# Antibody Fv mutations against a bacterial periplasmic or secreted lipoprotein

Target sequence: MERLRSANGKEVLRKLKKAGFEIVRIKGSAHYLRHPQTKRFTSVHIHGNKDIPVSLLHKIIVHQAGLKIKDFNEL

Starting Fv sequence: VH: EVQLVESGGGLVQPGGSLRLSCAASGYSVRGRANHWVRQAPGKGLEWVGMIYTFFDKIRFNPNFKDRFTISADTSKNTAYLQMNSLRAEDTAVYYCATPDLNSGAFHYWGQGTLVTVSS VL: DIQMTQSPSSLSASVGDRVTITCKSSQSVILSFSGINYLAWYQQKPGKAPKLLIYWASTLQSGVPSRFSGSGSGTDFTLTISSLQPEDFATYYCQQDYEFPYTFGQGTKVEIK

The site spans target strands (including V24, R25, Y32, R34, H35 and K39–F41), loops (including F21, P36–T38 and G66–K68) and helical D71. Heavy-chain CDR-H2 faces H35, T38, L67 and K68, while light-chain CDR-L1 and CDR-L3 face the strands. Numbering is sequential along each chain.

All structures and binding effects are computed predictions, not measurements. Each round modifies the running best, initially the starting Fv.

## Heavy-chain K57G and N102R

With heavy-chain K57G and N102R, predicted binding stays about level. Glycine gives up the lysine's packing and hydrogen bond at target T38, but removes a positive charge near target R40. Heavy-chain R102 only grazes the target. Losses and gains may cancel, and neither mutation is kept.

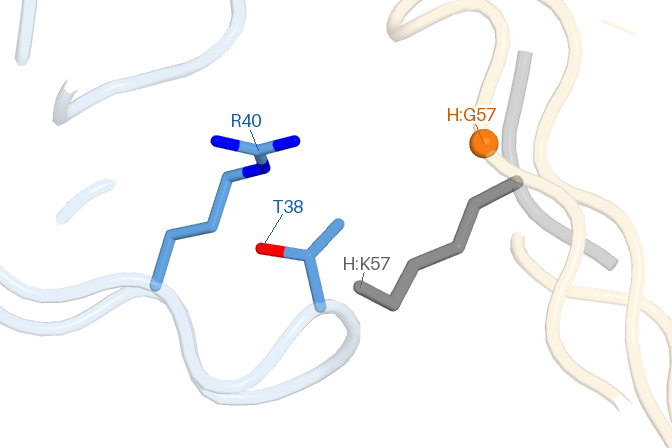
Heavy-chain K57G beside target T38 and R40, with the old side chain in gray, the new in orange and target residues in blue. Each close-up shows one of several predicted models, with close polar atoms joined by dashes; the text counts only contacts that most of the models share.

## Heavy-chain R30L and G104S

Predicted binding under heavy-chain R30L and G104S is severely impaired, and no reliable complex emerges. Leucine cannot reproduce the salt bridge from R30 in CDR-H1 to target D71, while serine may constrain CDR-H3 near target P36. Either could be responsible, and both are discarded.

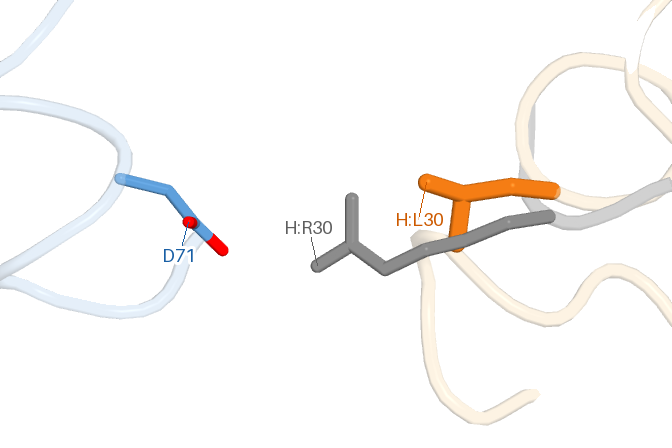
Heavy-chain R30L, overlaid on the earlier pose, with target D71.

## Light-chain S34T

Light-chain S34T worsens predicted affinity and is dropped. The serine, in CDR-L1, rests against target V24. Threonine's branch next to the backbone may fit poorly here, but the variant's placement is too uncertain to tell.

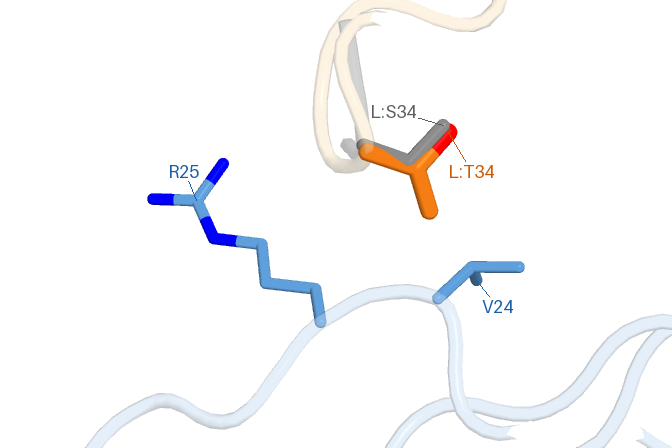
Light-chain S34T, overlaid on the earlier pose, with target V24 and R25.

## Light-chain F33W

If light-chain F33W is made, predicted binding hardly moves. Both rings lie against target R25, Y32 and F41, so this patch appears to accept a larger aromatic without rewarding it. Phenylalanine stays.

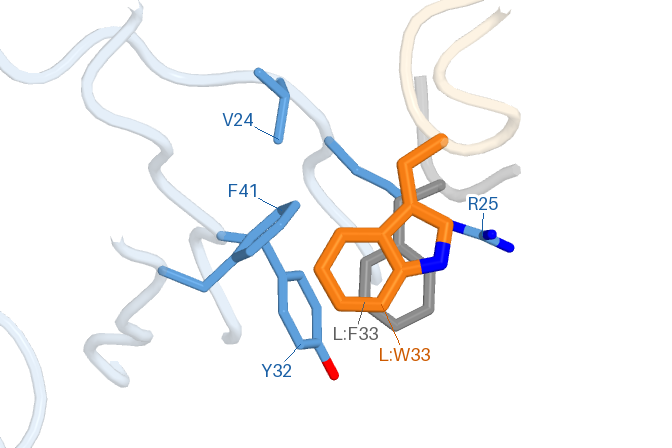
Light-chain F33W with target V24, R25, Y32 and F41.

## Heavy-chain Y52D and G104L

Modelled binding under heavy-chain Y52D and G104L is greatly weakened, leaving no dependable pose. Aspartate removes a CDR-H2 ring that covers target H35, Q37 and T38, and leucine adds bulk near target P36. Lost packing and crowding are both plausible, and the pair is rejected.

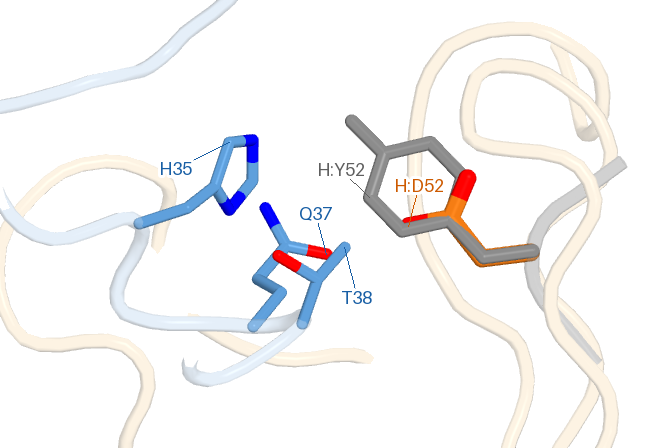
Heavy-chain Y52D, overlaid on the earlier pose, with target H35, Q37 and T38.

## Heavy-chain F55D and light-chain F100Y

Heavy-chain F55D with light-chain F100Y sharply worsens predicted affinity, and the model cannot place the Fv reliably. Heavy-chain F55 sits among target F21, H35, T38, G66 and L67, a partly hydrophobic pocket where a carboxylate would probably be costly to bury. The light-chain mutation adds only a hydroxyl to a ring against target K39, though its effect is not isolated. Neither is retained.

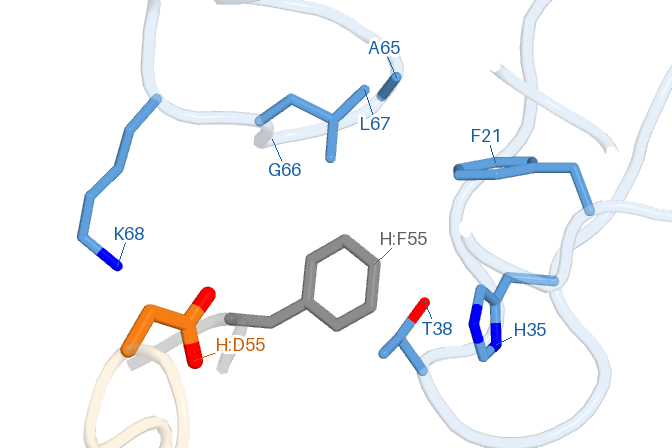
Heavy-chain F55D, overlaid on the earlier pose, with target residues including F21, H35, T38 and L67.

## Light-chain L31F

With light-chain L31F, predicted binding stays roughly where it was. The new ring still meets target R34 but trades V24 for F41, while neighbouring light-chain F33 leaves target R25. Packing seems merely redistributed, and leucine remains.

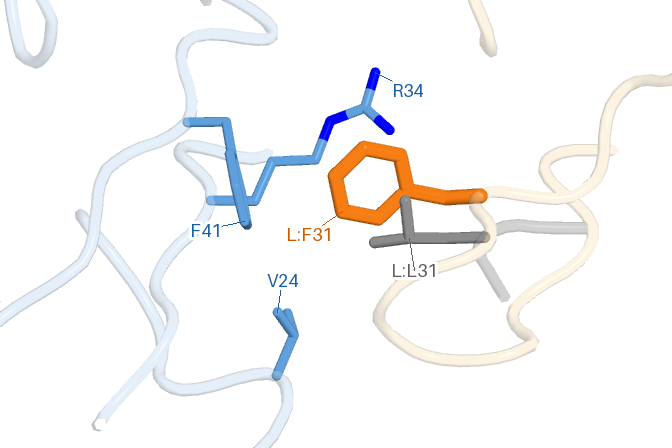
Light-chain L31F with target V24, R34 and F41.

## Heavy-chain Y52T and F55N

Computed binding under heavy-chain Y52T and F55N is heavily impaired, with no trustworthy pose. Both original rings lie against target H35 and T38, and smaller polar residues probably cannot cover the same surface. Their separate effects are unknown, and the running best is unchanged.

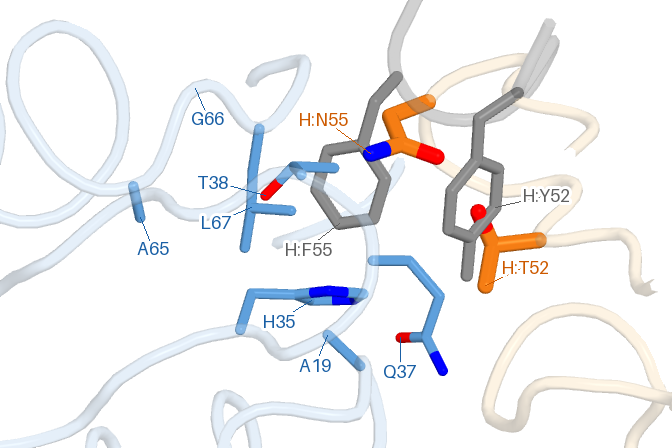
Heavy-chain Y52T and F55N with target residues including H35, Q37, T38 and L67.

## Light-chain Y102W

Light-chain Y102W roughly maintains predicted affinity. In CDR-L3, tryptophan keeps the tyrosine's packing on target K39 and reaches Q37, but loses the hydrogen bond to K39. Heavy-chain H35 and G104 replace A33 as hydrogen-bond partners of target Q37, while heavy-chain contacts with target T38 thin out. The exchange looks even and is not adopted.

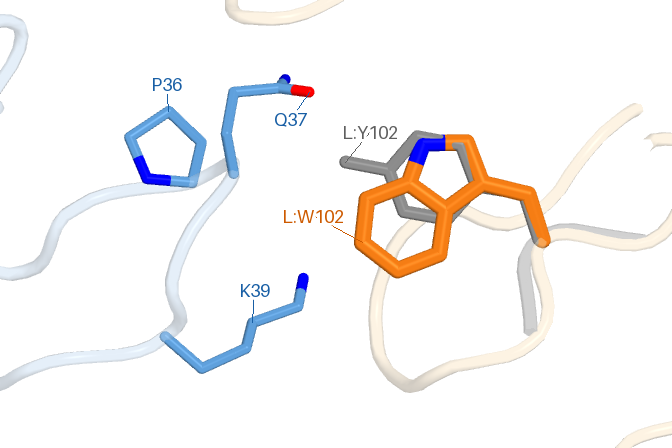
Light-chain Y102W, with the old binder overlaid on the new pose, beside target P36, Q37 and K39.

## Light-chain Y98L

If light-chain Y98L is made, predicted binding goes up. This CDR-L3 position hydrogen-bonds to target R34 through its backbone, which leucine preserves. Light-chain L31 gains contact with target F41, and light-chain Y38 no longer packs against target R34. The smaller side chain may let the loops settle differently, although the contacts offer no clear explanation. This variant becomes the running best.

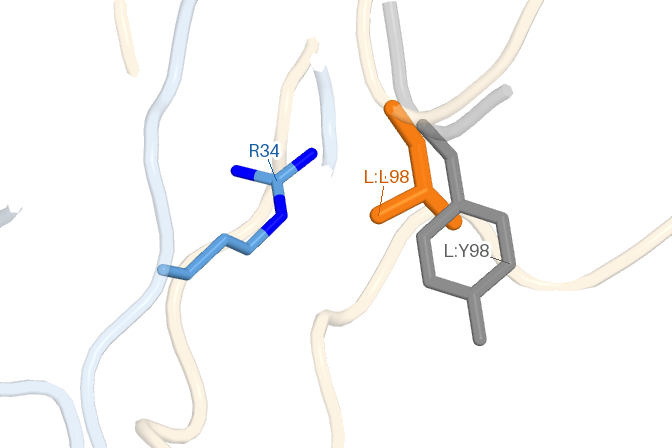
Light-chain Y98L with target R34.

## Light-chain F33K and D97I

Predicted binding under light-chain F33K and D97I is strongly impaired. Lysine retains the phenylalanine's contacts with target V24, Y32 and F41 but loses R25, whose charge may repel it. Isoleucine keeps the backbone hydrogen bond to target K39 while removing an acid near that lysine. Both could worsen the charge match to this basic surface, and both are discarded.

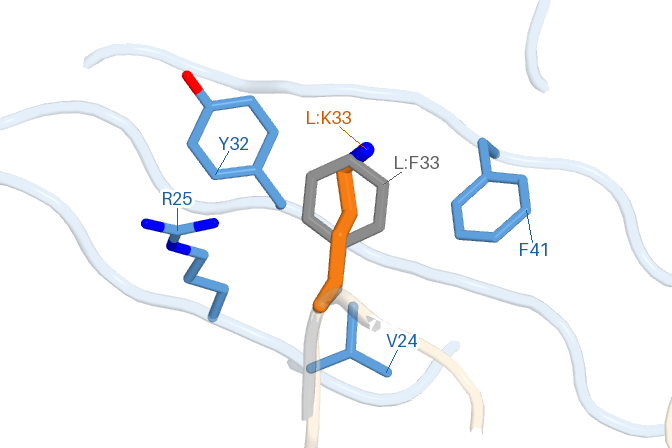
Light-chain F33K with target V24, R25, Y32 and F41.

## Light-chain S34N

Light-chain S34N improves predicted affinity and joins Y98L in the running best. Asparagine touches target V24 just as serine does, so the contacts do not explain the gain. Given the earlier threonine result, this position may prefer a polar residue without branching at the β-carbon.

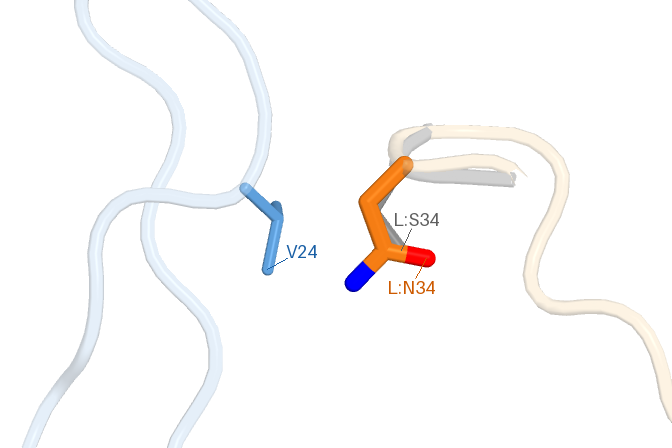
Light-chain S34N with target V24.

## Heavy-chain K57E and S103K

With heavy-chain K57E and S103K, predicted binding rises. Glutamate loses the hydrogen bond to the backbone of target T38 but still packs there, and a like-charge pairing with target R40 becomes a salt bridge. In CDR-H3, position 103 previously had no stable contact; now K103 and D100 both form backbone hydrogen bonds to target Q37. Light-chain F100 also reaches target T38. Either mutation could supply the gain, and both are carried forward.

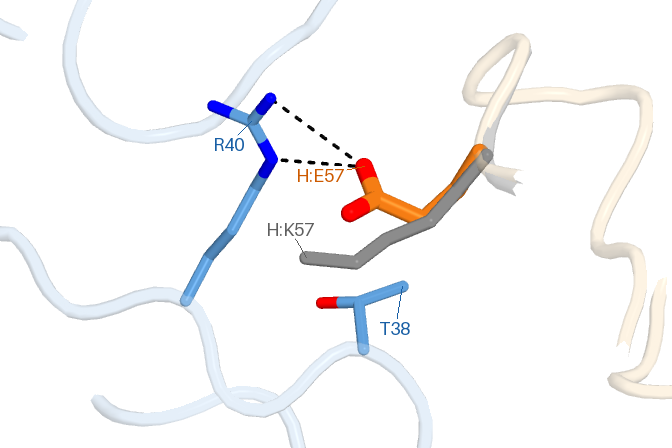
Heavy-chain K57E with target T38 and R40.

## Heavy-chain L101F and N102H

Modelled binding under heavy-chain L101F and N102H is essentially preserved. Both CDR-H3 positions only brush the target beforehand, whereas phenylalanine settles against target G20 and histidine against target E22. These apparently peripheral contacts bring no net benefit, and the pair is not kept.

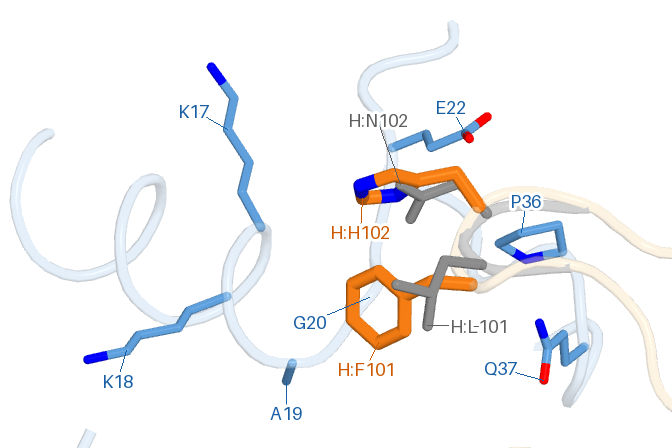
Heavy-chain L101F and N102H with target residues including G20, E22, P36 and Q37.

## Heavy-chain F55L

Heavy-chain F55L greatly worsens predicted affinity and is rejected. Leucine still touches target H35 and L67 but no longer reaches F21, T38 or G66. Heavy-chain F54 shifts toward target A19, losing its backbone hydrogen bond to K68 and its packing on D71. A new hydrogen bond from heavy-chain Y52 to target H35 does not compensate. Hydrophobicity alone thus seems insufficient, and the ring's size and shape probably matter, consistent with the aspartate and asparagine variants.

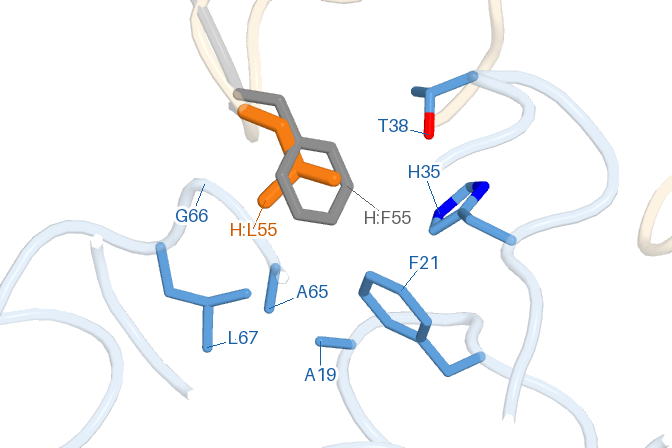
Heavy-chain F55L with target residues including F21, H35, T38, G66 and L67.

## The resulting design and the target's preferences

The best design carries light-chain Y98L and S34N with heavy-chain K57E and S103K. Its predicted binding is far better than that of the starting Fv, and its interface is modelled with confidence.

Final Fv sequence: VH: EVQLVESGGGLVQPGGSLRLSCAASGYSVRGRANHWVRQAPGKGLEWVGMIYTFFDEIRFNPNFKDRFTISADTSKNTAYLQMNSLRAEDTAVYYCATPDLNKGAFHYWGQGTLVTVSS VL: DIQMTQSPSSLSASVGDRVTITCKSSQSVILSFNGINYLAWYQQKPGKAPKLLIYWASTLQSGVPSRFSGSGSGTDFTLTISSLQPEDFATYYCQQDLEFPYTFGQGTKVEIK

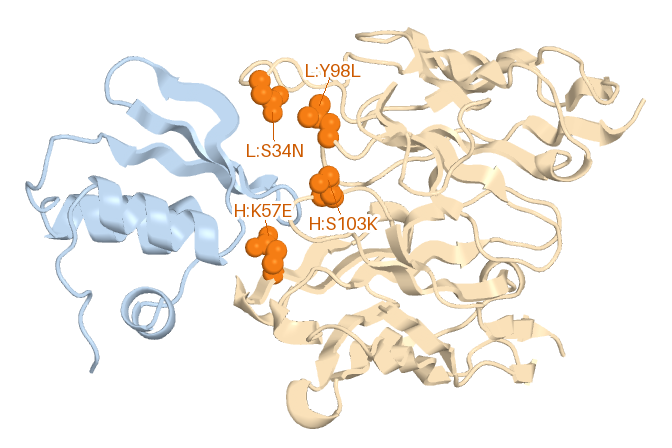
The final complex, with the target in pale blue, the Fv in pale orange and mutated side chains as orange spheres.

The predictions favor an aromatic CDR-H2 core. Heavy-chain F55 in the pocket formed by target F21, H35 and L67 has the clearest support, flanked by Y52 and F54. Acids at heavy-chain 56 and 57 complement target K68 and R40, and heavy-chain backbone groups hydrogen-bond to target Q37.

In the light chain, they favor an aromatic at 33 over target Y32 and F41, asparagine at 34 beside target V24, and leucine at 98, whose backbone binds target R34. Light-chain D97, F100 and Y102 surround target K39. Larger rings at light-chain 31, 33 and 102 are tolerated but add no predicted affinity.

The predictions argue against leucine at heavy-chain 55 and threonine at light-chain 34. On evidence from paired mutations only, they also discourage small polar residues at heavy-chain 52 and 55, replacing heavy-chain R30 or G104, and making the light chain more positive against the target's basic strands.